Student: The target is a eukaryotic secondary thiamine-phosphate synthase enzyme.

Target sequence: MQLELETKPGIHIVDITPQARGLQAARLGVAEGFVNILSRHTTTAIAINECEARLLDDIRQFLRKLAPPNEPYLHNDLQYREAPPDWPGGWEAAAQEPENAHSHLLSMVLGNSETVPITGGRLALGTWQSVMLVELDGARTRTVGVQVVGTQEGNS

Starting minibinder: GGVFLTQRRIEQMAAEIVAQSETPEELEANIARFKRENPQYRESMHSIVAQARWQFKQKMAAQ

The two are predicted to dock like this:
Amino acid sequence: MQLELETKPGIHIVDITPQARGLQAARLGVAEGFVNILSRHTTTAIAINECEARLLDDIRQFLRKLAPPNEPYLHNDLQYREAPPDWPGGWEAAAQEPENAHSHLLSMVLGNSETVPITGGRLALGTWQSVMLVELDGARTRTVGVQVVGTQEGNS
Amino acid sequence: GGVFLTQRRIEQMAAEIVAQSETPEELEANIARFKRENPQYRESMHSIVAQARWQFKQKMAAQ
């Protein structure tokens, strides 16, 4: 199962808890197990934290200080990179994309997946826990994988 | 060191840049001027610029 989201330029933090609950419930009432949530992009993250507007602003500022975007990261120096196969529009087009090495570093630090237990047919999240997609580059269409594993409620 | 900005303020600053911009060339000139005039926003500058470019694309698509 998967979600598709249109993101805004980073850092854009999207509460995906309702969508994760909806996809979890669609798995025929799984009573006990877990869900794995993976963003399928190297410039995004999955986080569980409080989704409160002032905290989200603090998180954005913290991440900008942790990996400042305007540093001379080696990944941004395209002339020294081996061109990936299948780059859209050819490798020369890559020079027109915004530099994003900082986004890759933040993705590695935050992690790109979370696992949430299923108990009594519900995601076992605390009152203040939201599952969030963190867009670190963007704006882009993003794919988030949601995999449910467990036993079905009422299965005889 | 820089000035802390909320996401709302970043979006507002980007909108002000875009409001003065009717072509891609004007947008980039206005961005360059904003960077030069506002070094105190260094830590948020990348976000302001990305937001401005995105908002400009939305503006042009609506025309």

No experiment stands behind these structures or binding outcomes; all are predictions.

Should the binder's p.Glu43Lys variant bind worse than the starting design, our first template?

Tutor: Yes, it is predicted to bind far worse. Binder Glu43 hydrogen-bonds to target Gln61, whereas the lysine variant has no reliable placement. With target Arg64 and Lys65 nearby, charge repulsion is a plausible cause.

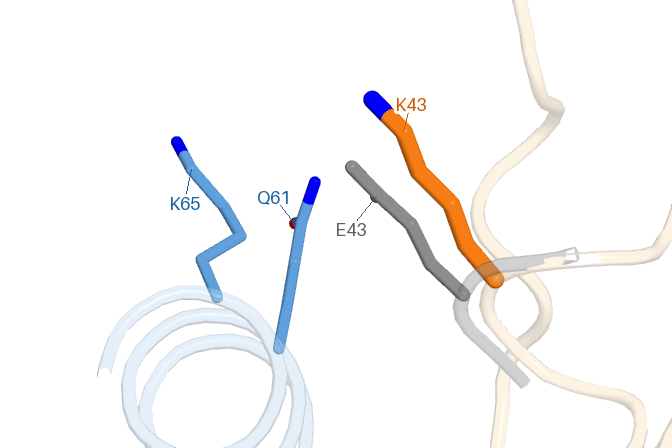
The p.Glu43Lys swap beside target Gln61 and Lys65, with the old side chain gray, the new one orange and target residues blue. Throughout, dashed lines are the polar contacts of just the one model drawn; the text counts only contacts that most of the models share.

Student: Does p.His46Ser hurt binding?

Tutor: Yes, modelled binding suffers. Both side chains rest against target Pro69, but serine probably covers that loop residue less fully than the histidine ring does.

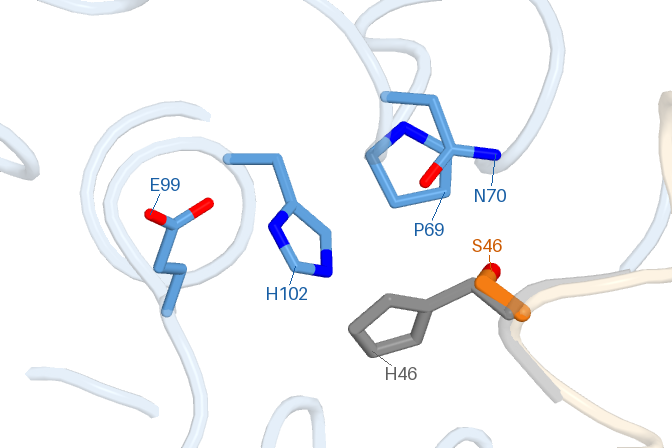
The p.His46Ser swap with target Pro69, Asn70, Glu99 and His102.

Student: How does p.His46Phe change binding?

Tutor: It leaves predicted binding about as it is. Phenylalanine keeps the contact with target Pro69 and also reaches His102, suggesting that another flat ring can stand in for histidine. The template keeps His46.

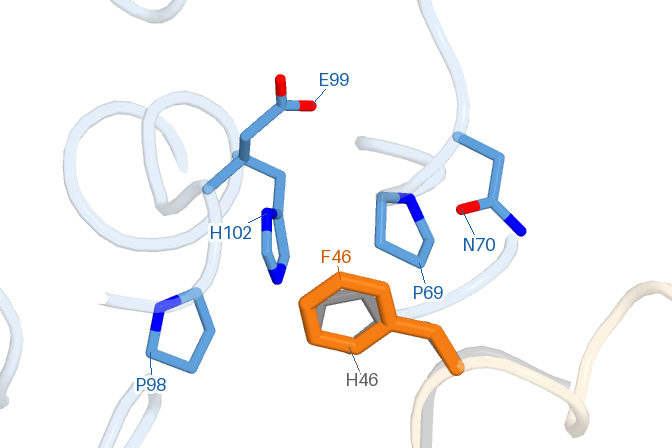
The p.His46Phe swap with target Pro69, His102 and their neighbors.

Student: Is the effect of p.Ala50Phe on affinity positive, negative or null?

Tutor: Strongly negative, in the prediction. Binder Ala50 only grazes target Pro9, and with phenylalanine no convincing complex emerges. There may be too little room for a bulky ring against this loop.

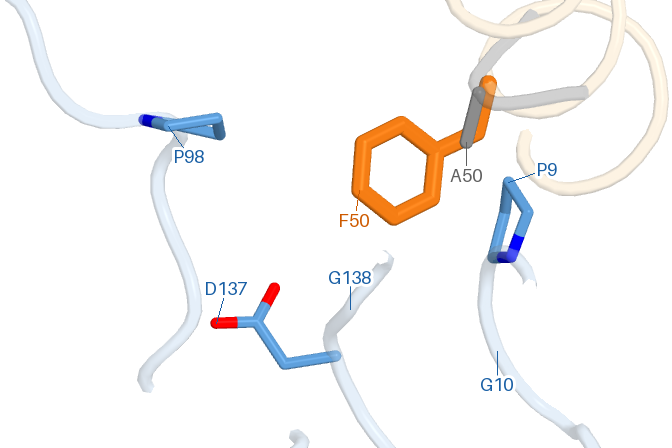
The p.Ala50Phe swap with target Pro9, Gly10, Pro98, Asp137 and Gly138.

Student: Should p.Glu43Gln, p.Ser44Arg and p.Gln51Arg together bind worse than the template?

Tutor: Yes, far worse binding is expected, and the binder cannot be placed with confidence. In the template, Glu43 bonds to target Gln61, Ser44 brushes target Gln61 and Arg64, and Gln51 brushes target Pro9. Removing an acid and adding two arginines probably suits this basic surface poorly, though no single swap can be blamed.

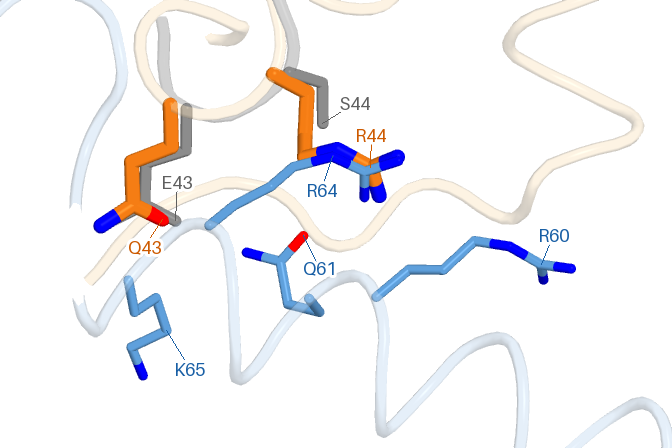
The p.Glu43Gln and p.Ser44Arg swaps laid onto the template's pose, with target Arg60, Gln61, Arg64 and Lys65.

Student: Does p.Ser47Asp hurt binding?

Tutor: No, it is predicted to help, and this variant becomes the template. Serine's hydrogen bond to target Arg64 gives way to a salt bridge, pairing a carboxylate with arginine's positive charge. Binder Phe4 trades target Asp57 for Lys65, and binder Leu5 gains a backbone hydrogen bond to target Gln61. Binder Glu43 loses its bond to that glutamine, so that particular bond seems dispensable.

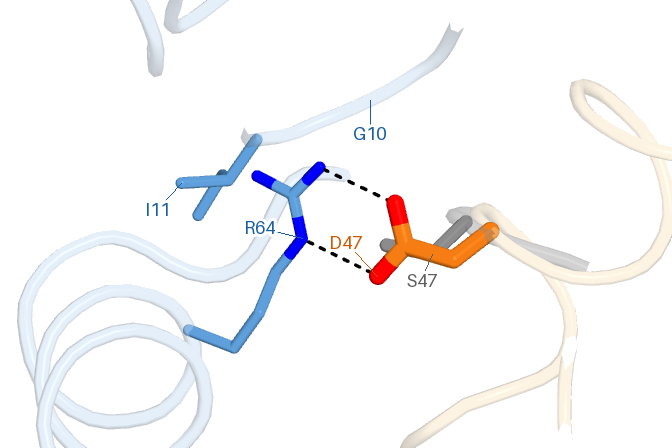
The p.Ser47Asp swap with target Gly10, Ile11 and Arg64.

Student: Briefly, what does p.His46Asp do?

Tutor: It erodes computed binding. Aspartate hydrogen-bonds to target Asn70 but gives up the packing against Pro69. Elsewhere, binder Glu11 gains a salt bridge to target Lys8, while binder Leu5 loses its backbone bond. The new polar contacts apparently cannot make up for the losses.

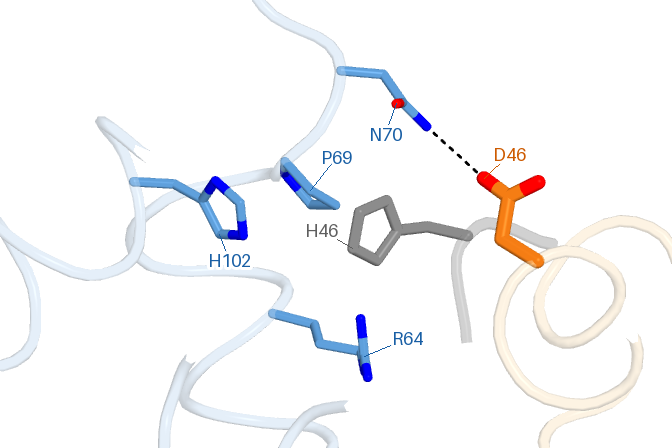
The p.His46Asp swap with target Arg64, Pro69, Asn70 and His102.

Student: Is p.Gln51Met positive, negative or null for affinity?

Tutor: Positive, as modelled, so Met51 joins Asp47 in the template. Both glutamine and methionine lie against target Pro9, but a flexible, nonpolar chain probably suits proline's hydrocarbon ring better than an amide does. The gain comes even though binder Leu5 loses its backbone bond to target Gln61.

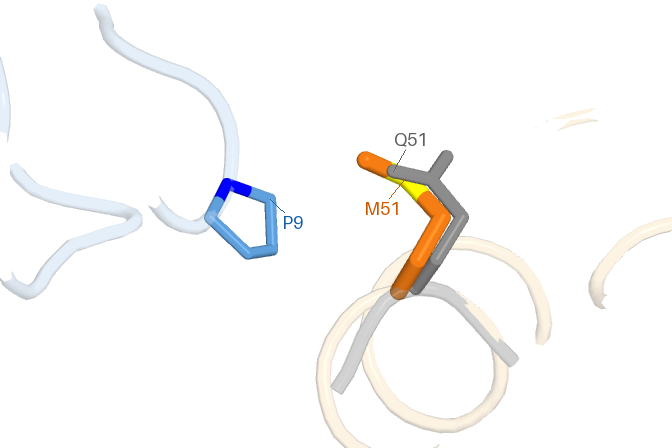
The p.Gln51Met swap with target Pro9.

Student: Should the p.Glu26Gln variant bind worse than this template?

Tutor: No, it is predicted to bind about the same. Position 26, on the binder's second helix, makes no lasting target contact as either acid or amide. The swap is not kept.

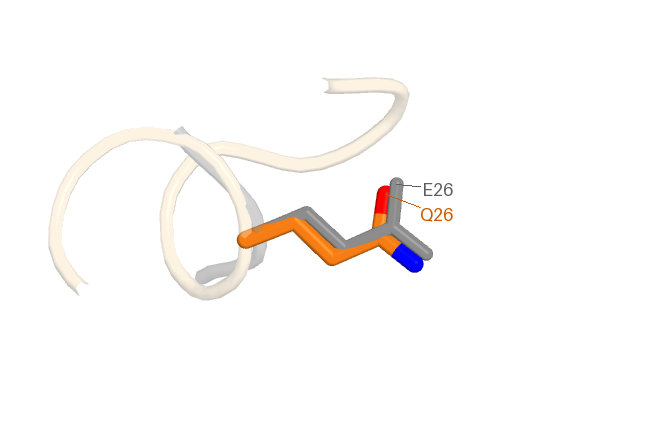
The p.Glu26Gln swap, with no target residue close enough to draw.

Student: Does p.Gln58Lys hurt binding?

Tutor: No, computed binding is essentially unchanged, and the template stays. Neither residue steadily engages the target from this spot on the third helix. A salt bridge appears between binder Glu11 and target Lys8, without evident benefit.

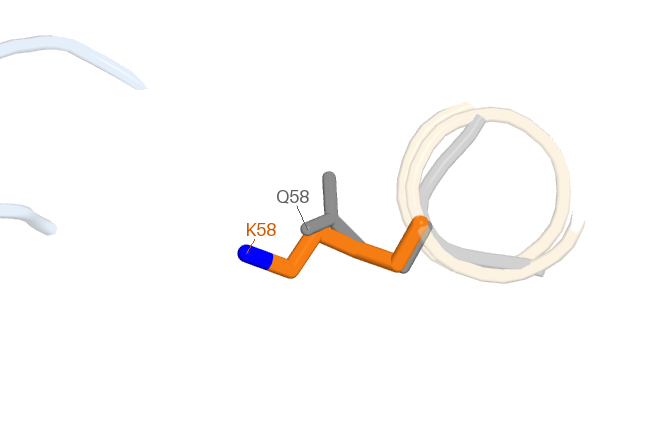
The p.Gln58Lys swap, with no target residue within drawing range.

Student: How does p.His46Thr change binding?

Tutor: It weakens predicted binding. Threonine still touches target Pro69 and adds a hydrogen bond to Asn70, so the contacts alone do not explain the drop. The missing ring may matter more than the added bond.

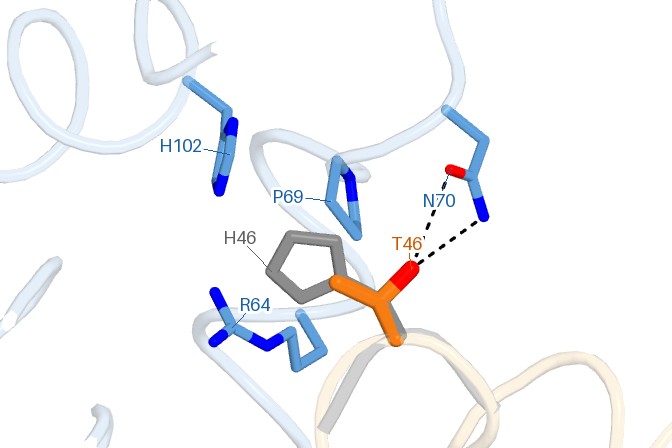
The p.His46Thr swap with target Arg64, Pro69, Asn70 and His102.

Student: Is the effect of p.Asp47Glu positive, negative or null?

Tutor: Negative, with a large predicted loss. Glutamate keeps the salt bridge to target Arg64, packs against that residue and hydrogen-bonds to the backbone of target Ile11. Binder Glu11 also pairs with target Lys8. These contacts do not account for the result; perhaps the extra methylene forces a strained fit where aspartate sits comfortably.

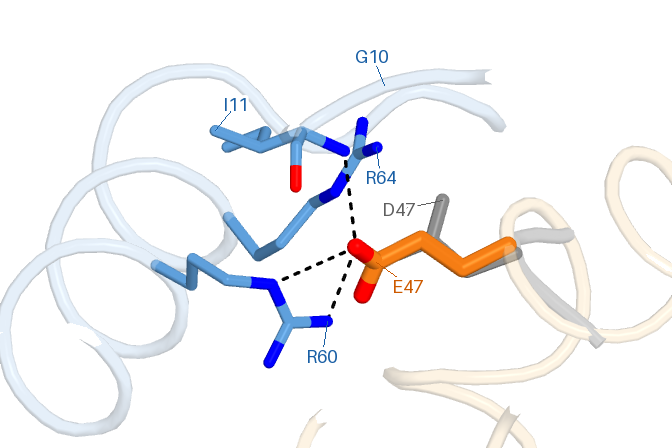
The p.Asp47Glu swap with target Gly10, Ile11, Arg60 and Arg64.

Student: Should p.His46Ile bind worse than the template?

Tutor: Yes, worse binding is expected, although isoleucine also meets target Pro69. Hydrophobicity alone seems insufficient. Serine, aspartate, threonine and isoleucine all fall short here while phenylalanine holds level, which points to a preference for an aromatic ring.

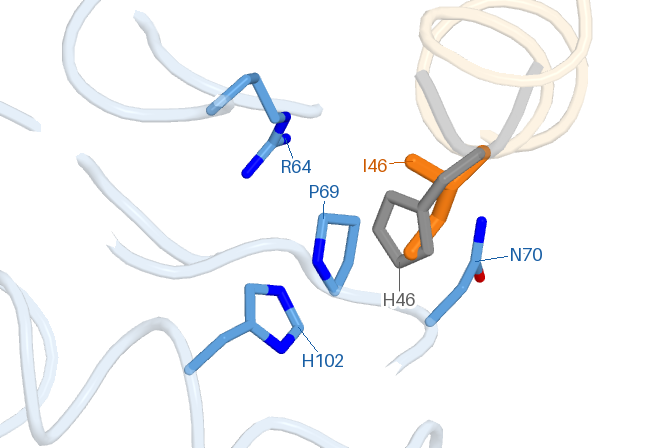
The p.His46Ile swap with target Arg64, Pro69, Asn70 and His102.

Student: Does p.Met51Phe hurt binding?

Tutor: Yes, it hurts in the prediction. Phenylalanine touches target Lys8 as well as Pro9, binder Leu5 regains its backbone bond to target Gln61, and binder Gln7 hydrogen-bonds to target Arg60. The added contacts leave the loss unexplained, though a rigid ring may adapt to this loop less well than methionine.

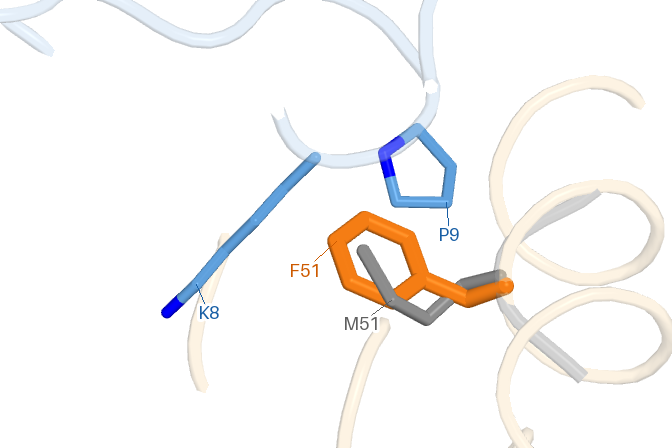
The p.Met51Phe swap with target Lys8 and Pro9.

Student: How do p.Arg9Asp, p.Met13Lys and p.Ser44Tyr together change binding?

Tutor: They boost modelled binding, and all three enter the template. Where binder Ser44 has no stable contact, tyrosine lies against target Gln61 and Arg64 and hydrogen-bonds to Gln61. Binder Glu43 recovers its own bond to that glutamine, and binder Phe4 returns from target Lys65 to Asp57. Binder positions 9 and 13 make no lasting target contact before or after. Tyrosine, with its broad ring and polar tip, is the likeliest contributor, but no variant tests it alone.

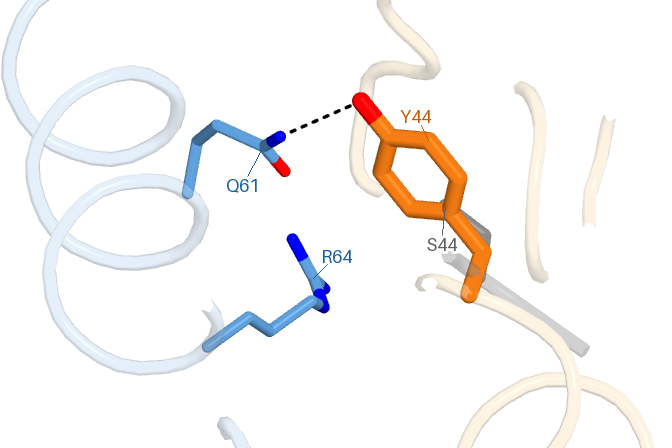
The p.Ser44Tyr swap with target Gln61 and Arg64.

Student: Is the combined effect of p.Gln7Ile, p.Glu11Ile and p.Ala50Pro positive, negative or null?

Tutor: Strongly negative for predicted affinity. Binder Ile7 preserves glutamine's backbone bond to target Asp57 and its packing against Arg60, while binder position 11 loses its faint touch on target Lys8. Binder Pro50 grazes target Pro9, as alanine does, and also Gly138. Binder Glu43 loses its bond to target Gln61, binder Tyr44 stops packing on that residue, and binder Trp54 leaves target Lys8. Proline may distort the third helix, which carries all three, but the swaps' effects cannot be separated.

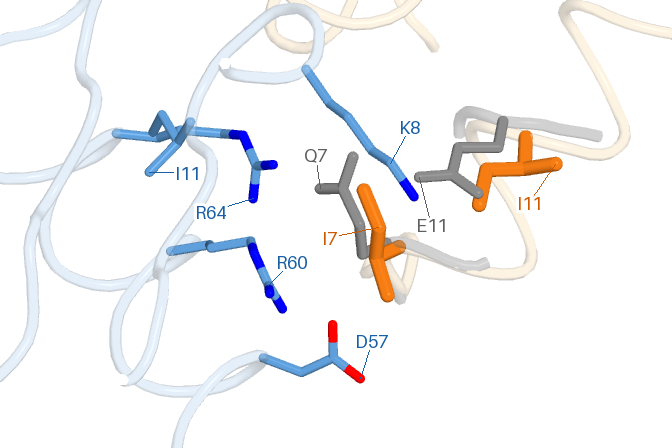
The p.Gln7Ile and p.Glu11Ile swaps with target Lys8, Ile11, Asp57, Arg60 and Arg64.

Student: Which design comes out best overall?

Tutor: The template carrying p.Arg9Asp, p.Met13Lys, p.Ser44Tyr, p.Ser47Asp and p.Gln51Met. It is predicted to bind far better than the start, with a confidently modelled interface.

Final sequence: GGVFLTQRDIEQKAAEIVAQSETPEELEANIARFKRENPQYREYMHDIVAMARWQFKQKMAAQ

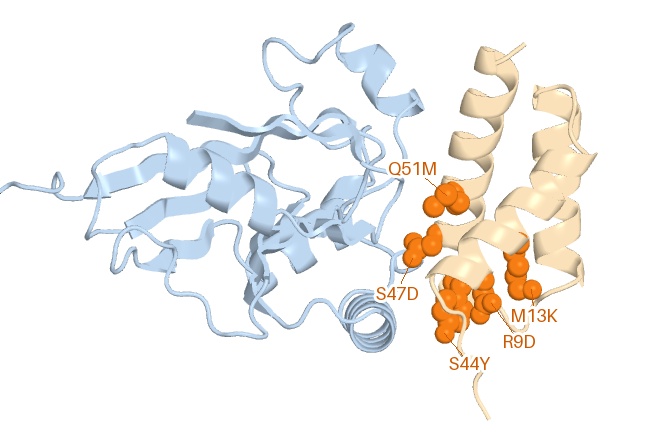
The whole final complex, with the target pale blue, the binder pale orange and side chains that differ from the start as orange spheres.

Student: What does this target want from a binder?

Tutor: The predictions favor a third helix that presents acidic and aromatic side chains to the target's Gln61 and Arg64. On the binder, that means a short acid at 47, glutamate at 43 and probably tyrosine at 44. Against the target's loops, they favor a ring at binder position 46 for Pro69 and a flexible, nonpolar methionine at 51 for Pro9.

Binder Trp54 covers target Lys8, Pro9 and Ala139, while binder Phe4, Thr6 and Gln7 hold the target helix around Asp57, Arg60 and Gln61, though none of these four is varied alone.

The predictions disfavor added positive charge around binder positions 43 and 44, the non-aromatic residues tried at 46, a longer acid at 47 and phenylalanine at 51. Position 50 looks best kept as alanine, avoiding bulk and probably proline. Side-chain shape and length appear to matter more than simply adding contacts.